# Fitting a helical minibinder to a peroxiredoxin surface

A surface rich in lysine poses a chemical problem. Each lysine ends in a positive charge that prefers water or an acidic partner, yet its stem is hydrocarbon and can pack against nonpolar groups. The site considered here, on a bacterial thioredoxin-dependent peroxiredoxin, mixes lysines with prolines, threonines, a tyrosine and an arginine, many of them on loops. A binder has to accommodate both the shape and the charge of this uneven surface.

Target sequence: MLKEGDKVPSFCLPGIDEEVNEREICIDEFKGKKVILYFYPKDNTPGCTQEACDFRDNLNLLKEMGYVVIGVSPDSTASHKKFKEKYGLNFILLSDKDKKVAEMFGVYGEKKAYGKVTKGIIRSTFLIDEEGRIIKEWRNVKAKGHVAKVIETLKSLEEKQ

Starting binder, 66 residues: GEHFSPEQYQEIKKRVLFDADIEEEAAFVVDFAVDEEEPDEAYRVLRIIASQDPEFKAILDEVLNQ

Modelled complex:
């Protein structure tokens, strides 16, 4: 699986862009820009909605800092379009129905809870630099407060540059 | 073994997955069990969650009392 310091291999997924247009979107389109790539389990659930809305509310700040925000889940592009329209989400959502991109990042895996082993998307966020390298990862996070912590880290990185 | 009706499983799944008061982890374990397990195994899993999560237990009791 990919980790901090690794170069993200090229991939393309169906998605809904910032203007709510459905198209194939490739990660290589964002070379030269900083990318926040986050994985979440499912559209419209409370945690996933909270996380998406937090990114929405901070998107202008993130864009001013030079970041593109991309969300990824196994939901269809039709679901993503409805999710974006319902909550006014103004960033890119990608459809990873077969979970191959999630597996590449090691964010589709076993969870142990209630005496049971299950499988699902592990809520995670990756910061990718202009050359396509992962410079920071947050794995297995809770939605509440997560975006604020990401922004704090980005501000710290800006101060060190 | 024991199990809920197909309609009860779908209602339970819907209520927990989209309920802001249920722990996200519990909701996704319920979703997995309803979708991927045999009915008797799903029943066992839901009973374990209900024993440990009072908010889930309340939802389960409501569905069963309809």
């Amino acid at each position: 699986m990919l980790k901090e310091g690794d170069k993200v291999p090229s991939f393309c997924l169906p998605g809904i862009d910032e203007e709510v247009n459905e198209r194939e979107i490739c990660i290589d389109e964002f070379k030269g820009k900083k990318v926040i790539l986050y994985f979440y389990p499912k559209d419209n659930t409370p945690g996933c909605t909270q996380e998406a809305c937090d990114f929405r509310d901070n998107l202008n700040l993130l864009k001013e800092m030079g970041y593109v925000v991309i969300g990824v889940s196994p939901d269809s592009t039709a679901s993503h379009k409805k999710f974006k329209e319902k909550y006014g989400l103004n960033f890119i959502l990608l459809s990873d129905k077969d979970k191959k991109v999630a597996e590449m990042f090691g964010v589709y895996g076993e969870k142990k809870a209630y005496g049971k082993v299950t499988k699902g998307i592990i809520r995670s966020t990756f910061l990718i630099d202009e050359e396509g390298r992962i410079i920071k990862e947050w794995r297995n996070v809770k939605a509440k407060g997560h975006v604020a912590k990401v922004i704090e880290t980005l501000k710290s990185l800006e101060e060190k540059q | 073994g024991e199990h809920f009706s197909p309609e009860q499983y779908q209602e339970i799944k819907k209520r927990v997955l989209f309920d802001a008061d249920i722990e996200e982890e519990a909701a996704f374990v319920v979703d997995f069990a309803v979708d991927e397990e045999e009915p008797d195994e799903a029943y066992r899993v839901l009973r374990i969650i209900a024993s440990q999560d009072p908010e889930f237990k309340a939802i389960l009791d409501e569905v069963l009392n309809q």

All structures and binding outcomes here are computed from modelled complexes, and none is measured.

In the starting model, binder helix 1 lies against the target loop from K42 to T45. Helix 2 reaches target P41, Y114, T118, K119 and R123, while helix 3 meets target Y114 and K116. Each variant makes one change to the parent, the best design so far, and is compared with it.

## F32L

Replacing phenylalanine with leucine at binder position 32 gives a variant that ranks worse. In the parent, this helix 2 ring rests on target T118 and K119. Leucine is also hydrophobic, but it is smaller and lacks a flat face, so it may cover those residues less well. The variant has no reliable modelled placement in which to check this, and the starting design remains the parent.

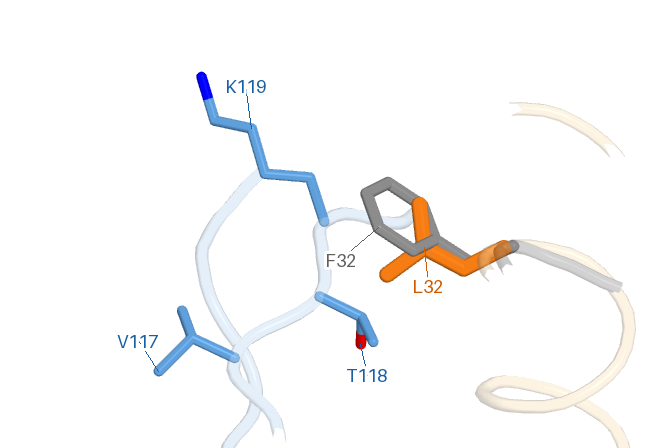
F32L, overlaid on the parent's pose near target V117, T118 and K119, with the old side chain gray, the new one orange and target residues blue. Here and below, any dashes link polar atoms that lie close in one sampled model; the text counts only contacts that most of the models share.

## L17Y

The L17Y variant is predicted to bind worse and is set aside. Binder L17, in helix 1, sits against target K42 and T45, where the lysine stem and threonine methyl offer a small nonpolar surface. Tyrosine brings a longer, rigid ring and a hydroxyl group. Poor fit is a plausible cause, although the prediction leaves the variant's position uncertain.

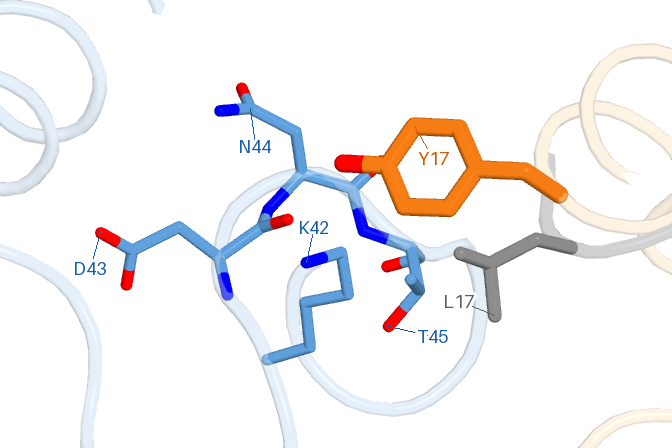
L17Y, superimposed on the parent's pose, beside target K42, D43, N44 and T45.

## D53A

With D53A, in a binder loop just after helix 3, the design ranks far better. The aspartate only grazes target Y114, and alanine makes no lasting target contact. The gains appear elsewhere: binder E23 forms a hydrogen bond to target Y114, and binder V29 and F32 both pack against target K116.

Removing the carboxylate may let the binder settle more closely around this part of the target. A residue at the edge of an interface can thus matter without making a contact itself. This variant becomes the parent.

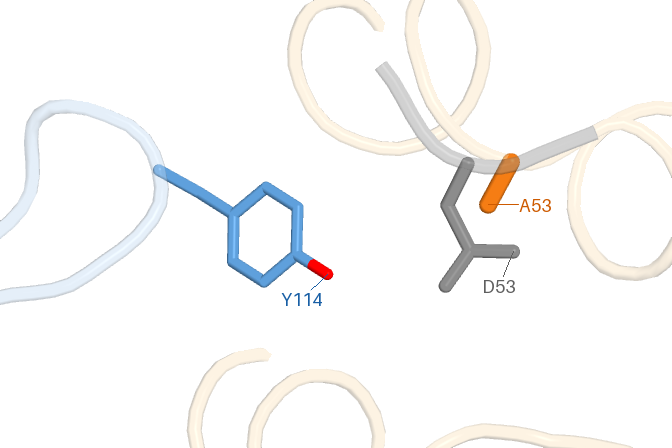
D53A, shown with target Y114.

## F28V

F28V is computed to be strongly unfavorable. In the parent, F28 projects from helix 2 onto target P41 and T45. A proline ring is a good partner for an aromatic face, and the short, branched valine probably cannot span the same distance. No dependable binding arrangement emerges for the variant, so F28 stays.

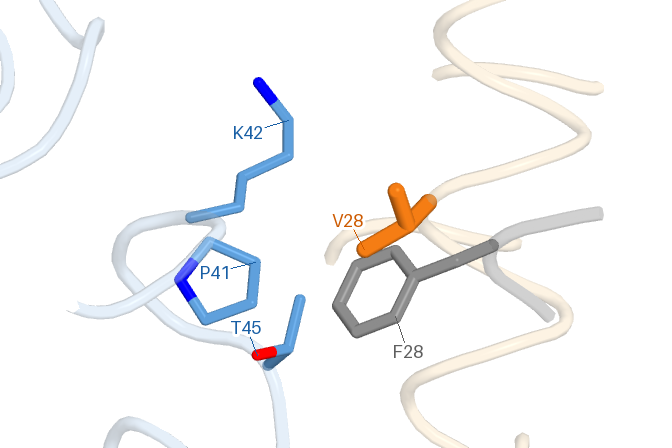
F28V beside target P41, K42 and T45.

## F18A

Trimming F18 in binder helix 1 to alanine leaves the ranking about the same. The phenylalanine lies against target N44 and T45, whereas alanine merely brushes target P46. Meanwhile, binder D31 gains a salt bridge to target K42.

Either the ring adds little on this rather polar stretch of loop, or the new ion pair offsets its loss. This variant cannot separate the two readings, and the parent keeps F18.

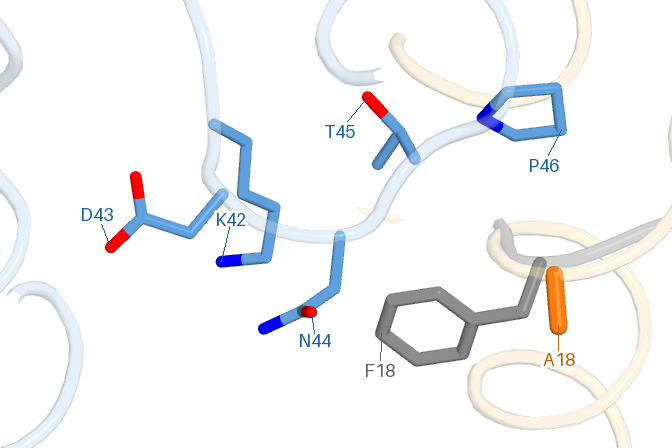
F18A along target residues K42 to P46.

## F32L in the D53A background

Made in the parent that carries D53A, F32L ranks far worse. Binder F32 now contacts target K116 as well as T118 and K119, and the leucine variant again cannot be placed with confidence. The penalty is larger than in the starting design, perhaps because the ring now supports more of the interface. The change is dropped.

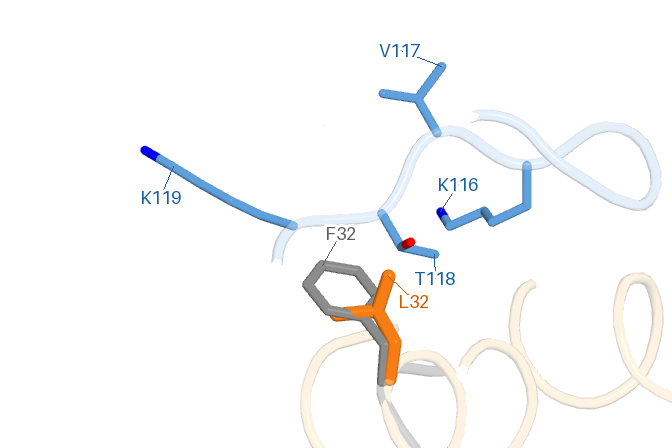
F32L, laid onto the D53A parent's pose, with target K116, V117, T118 and K119.

## F32G

Glycine at the same binder position is predicted to bind far worse. F32G removes the whole side chain that covers target K116, T118 and K119, and the modelled complex becomes unreliable. Glycine may also loosen helix 2. However, leucine suits helices well and still loses ground, so the simplest shared explanation is the missing ring. F32 is retained.

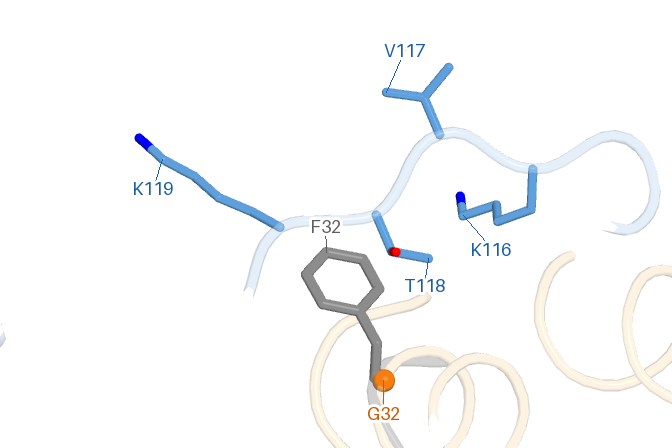
F32G, overlaid on the parent's pose, next to target K116 through K119.

## E24R

The charge reversal E24R, in binder helix 2, is computed to be highly unfavorable. The parent's glutamate forms a salt bridge with target R123. Arginine removes that attraction and would bring a bulky positive group toward another one. Repulsion is a reasonable inference, though the variant has no trustworthy pose to show it. The parent is unchanged.

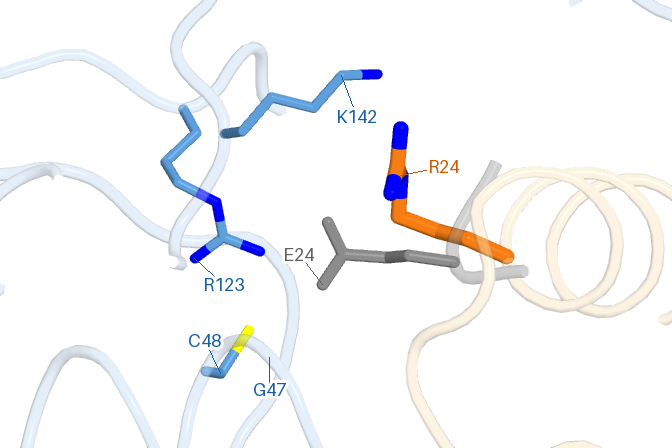
E24R, superimposed on the parent's pose, with target G47, C48, R123 and K142.

## A33V

The A33V variant is predicted to bind better. Alanine at this helix 2 position has no persistent contact with the target, while valine reaches target K116. At the same time, binder V29 and F32 lose their contacts with that lysine.

The packing is therefore redistributed. Valine's added methyl groups may fit the lysine stem better than the earlier arrangement does, complementing binder E37 and E41, which pair with its charge. A33V is carried forward with D53A.

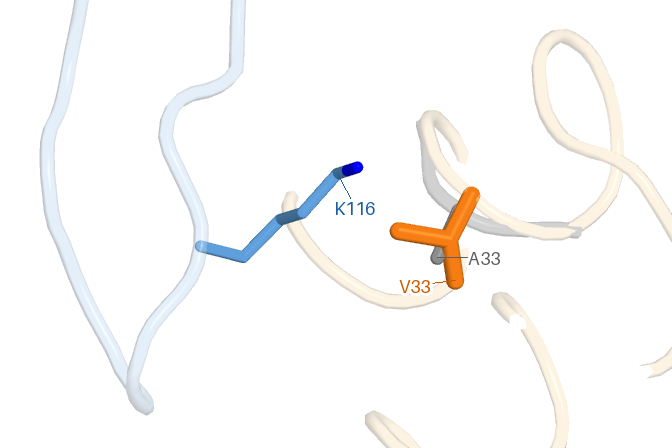
A33V next to target K116.

## A20P

Proline in place of A20, in the loop between binder helices 1 and 2, ranks better. Both the old and the new residue pack against target P46, so the identity of the partner does not explain the gain. Proline restricts the backbone and may hold the loop in a suitable shape, and its ring also offers more nonpolar surface. The parent is now A20P/A33V/D53A.

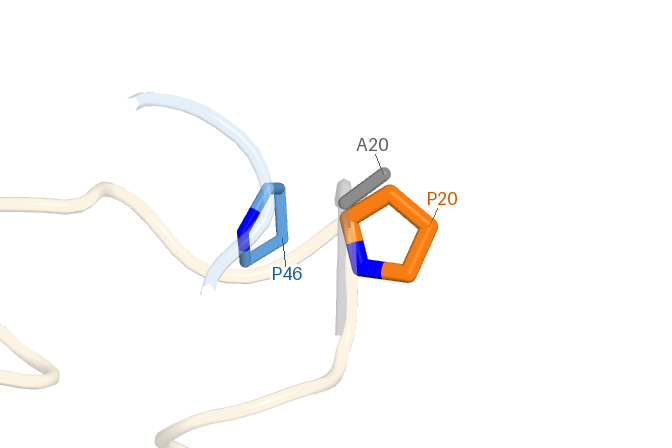
A20P beside target P46.

## L17K

L17K is predicted to bind far worse and is not kept. Where leucine packs against target K42 and T45, the new lysine places a positive charge close to that of K42. Other contacts disappear too: binder F18 leaves target T45, binder P20 leaves target P46, and binder F28 leaves target P41. Binder F28 and F32 pick up target T118 and K116, respectively.

The pattern suggests that repulsion shifts the binder away from this target loop. Together with L17Y, it points to a preference for a medium-sized nonpolar side chain at position 17.

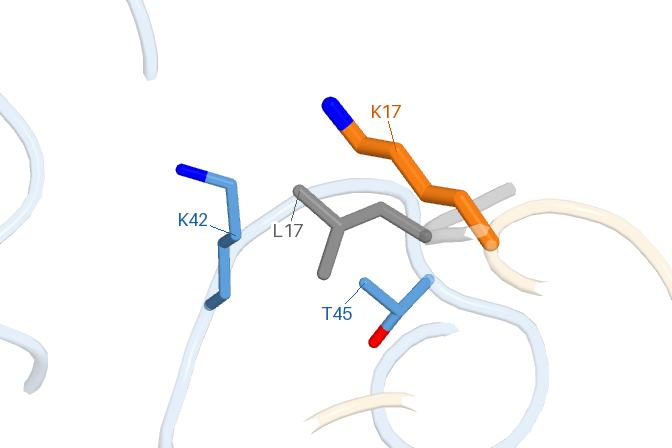
L17K with target K42 and T45.

## D19N

Exchanging the binder's loop residue D19 for asparagine is computed to be roughly neutral. Each side chain makes only glancing contact with target P46. The change removes a charge while nearly preserving shape, which suggests that this charge contributes little. The parent retains D19.

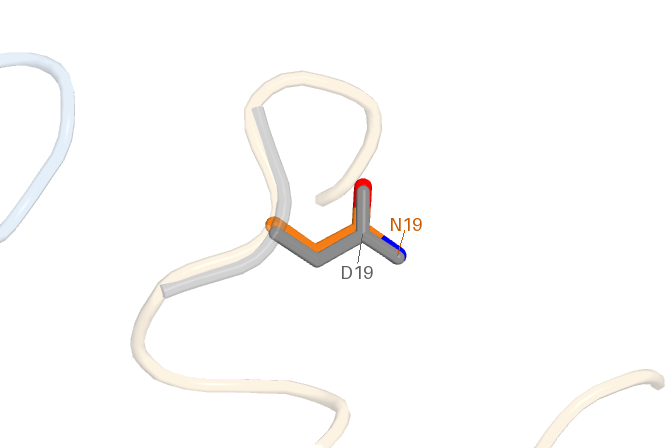
D19N, with no target residue near enough to be drawn.

## E24S

With serine at binder position 24, the design ranks far worse. E24S removes the carboxylate that pairs with target R123, and the prediction yields no convincing placement. Serine adds neither bulk nor positive charge, so repulsion cannot account for both changes tried here. Loss of the salt bridge is the likely common cause, and E24 stays.

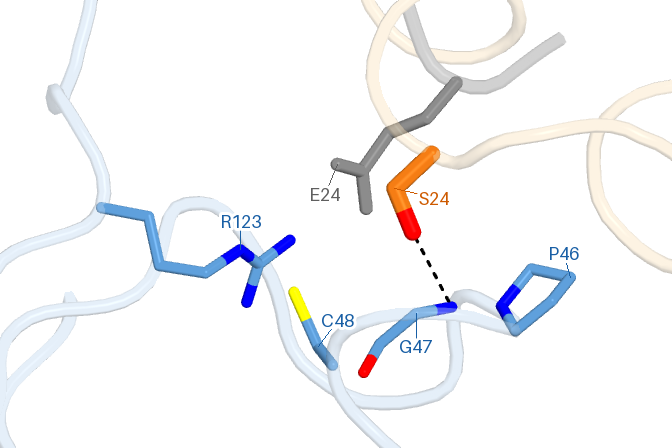
E24S near target P46, G47, C48 and R123.

## R44T

R44T, in binder helix 3, is computed to be unfavorable. In the current parent, the arginine makes a hydrogen bond to the backbone of target G115, whereas threonine holds no steady contact. Glycine leaves its backbone accessible, but threonine is probably too short to reach it. R44 is kept, and it shows that a positive side chain can suit a lysine-rich site when it has a specific partner.

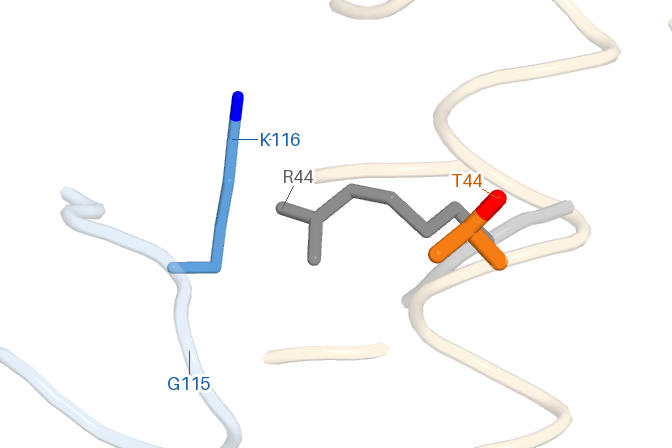
R44T with target G115 and K116.

## E25L

The E25L variant ranks far worse and is discarded. In the parent, this helix 2 glutamate lies against target A113, and with leucine the binding geometry is unresolved. The contact does not explain the result, since leucine would seem a natural neighbor for alanine. Glutamate's unbranched stem may matter, or its negative charge may suit the generally positive surroundings.

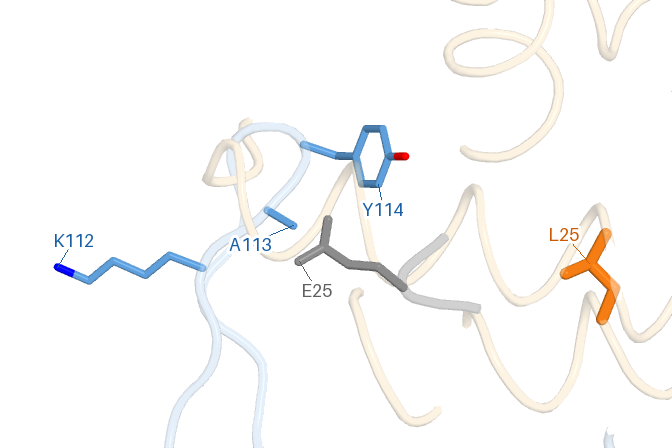
E25L, laid onto the parent's pose, near target K112, A113 and Y114.

## I49M

Methionine in place of I49, in binder helix 3, is predicted to bind worse. Both side chains contact target Y114, and the variant also gains a salt bridge from binder D31 to target K42, so the contacts alone give no reason for the decline. The branched isoleucine may provide firmer support for the tyrosine ring than flexible methionine does. The parent keeps I49.

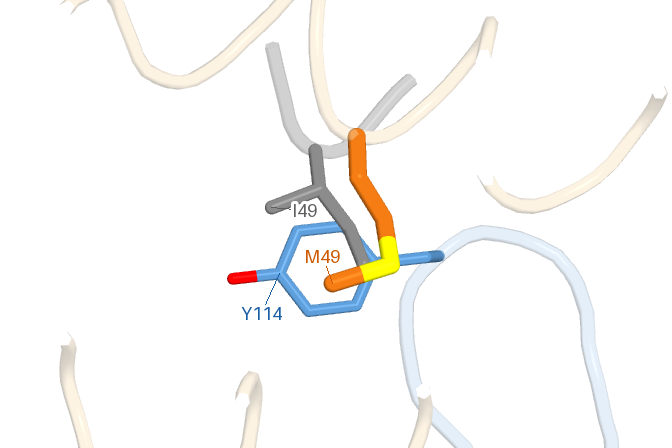
I49M against target Y114.

## D31E

Lengthening binder D31 to glutamate leaves predicted binding essentially unchanged. From helix 2, aspartate scarcely reaches target K42, while glutamate both packs against it and forms a salt bridge. The attraction may be offset by the cost of shedding water and ordering flexible side chains. The change is not carried forward.

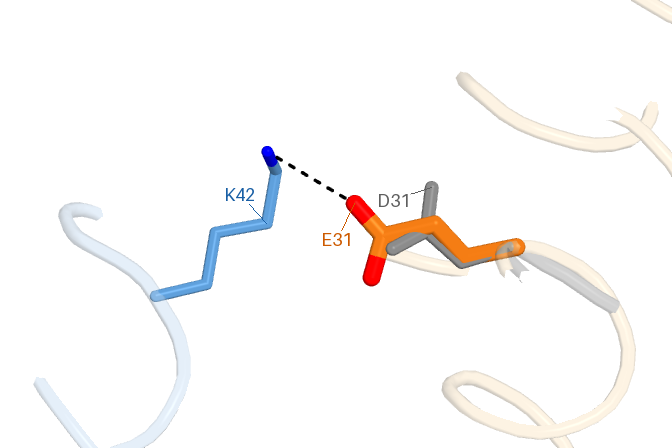
D31E beside target K42.

## Q52G

Q52G ranks about level with the parent. The glutamine, at the end of binder helix 3, leans on target Y114, and glycine gives up that contact. This part of the packing around the tyrosine appears dispensable, and glycine is often easier to accommodate at a helix end than in the middle. The parent stays as it is.

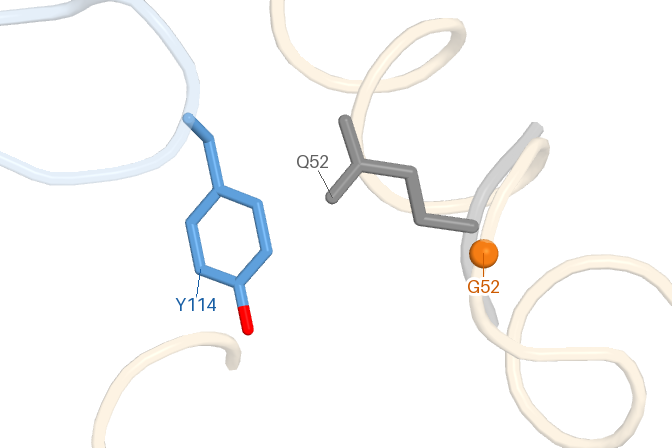
Q52G, shown with target Y114.

## The design with A20P/A33V/D53A

The best design of the series carries A20P/A33V/D53A. It ranks far better than the start, and its interface is predicted with confidence. D53A gives the largest step, apparently indirectly, and A33V and A20P each add a further gain.

Final sequence: GEHFSPEQYQEIKKRVLFDPDIEEEAAFVVDFVVDEEEPDEAYRVLRIIASQAPEFKAILDEVLNQ

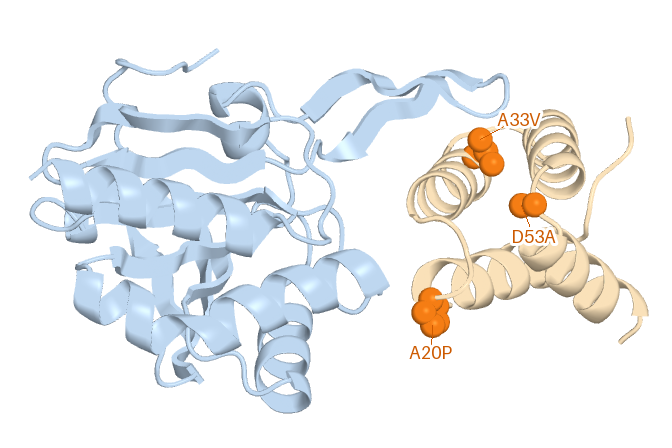
The whole final complex, with the target pale blue, the binder pale orange and the side chains changed by A20P/A33V/D53A as orange spheres.

## What this target wants from a binder

The predictions favor an interface centered on binder helix 2. It calls for aromatic rings at position 28, against target P41 and T45, and at position 32, against target T118 and K119. Glutamate is favored at binder position 24, where it pairs with target R123, and at position 25, where the reason is less clear.

Around this core, the models prefer compact nonpolar binder residues: L17 on target K42 and T45, P20 on target P46, V33 on target K116 and I49 on target Y114. They also favor a long hydrogen bond donor at binder position 44, reaching the backbone of target G115, and alanine over aspartate at binder position 53. Binder positions 18, 19, 31 and 52 each tolerate the one change tried.

The changes to avoid, on these predictions, are shrinking the helix 2 rings, replacing the glutamates at binder positions 24 and 25, shortening R44, exchanging I49 for methionine, and putting a bulky ring or a positive charge at position 17. An extra salt bridge to target K42 brings no computed gain in any variant that forms it.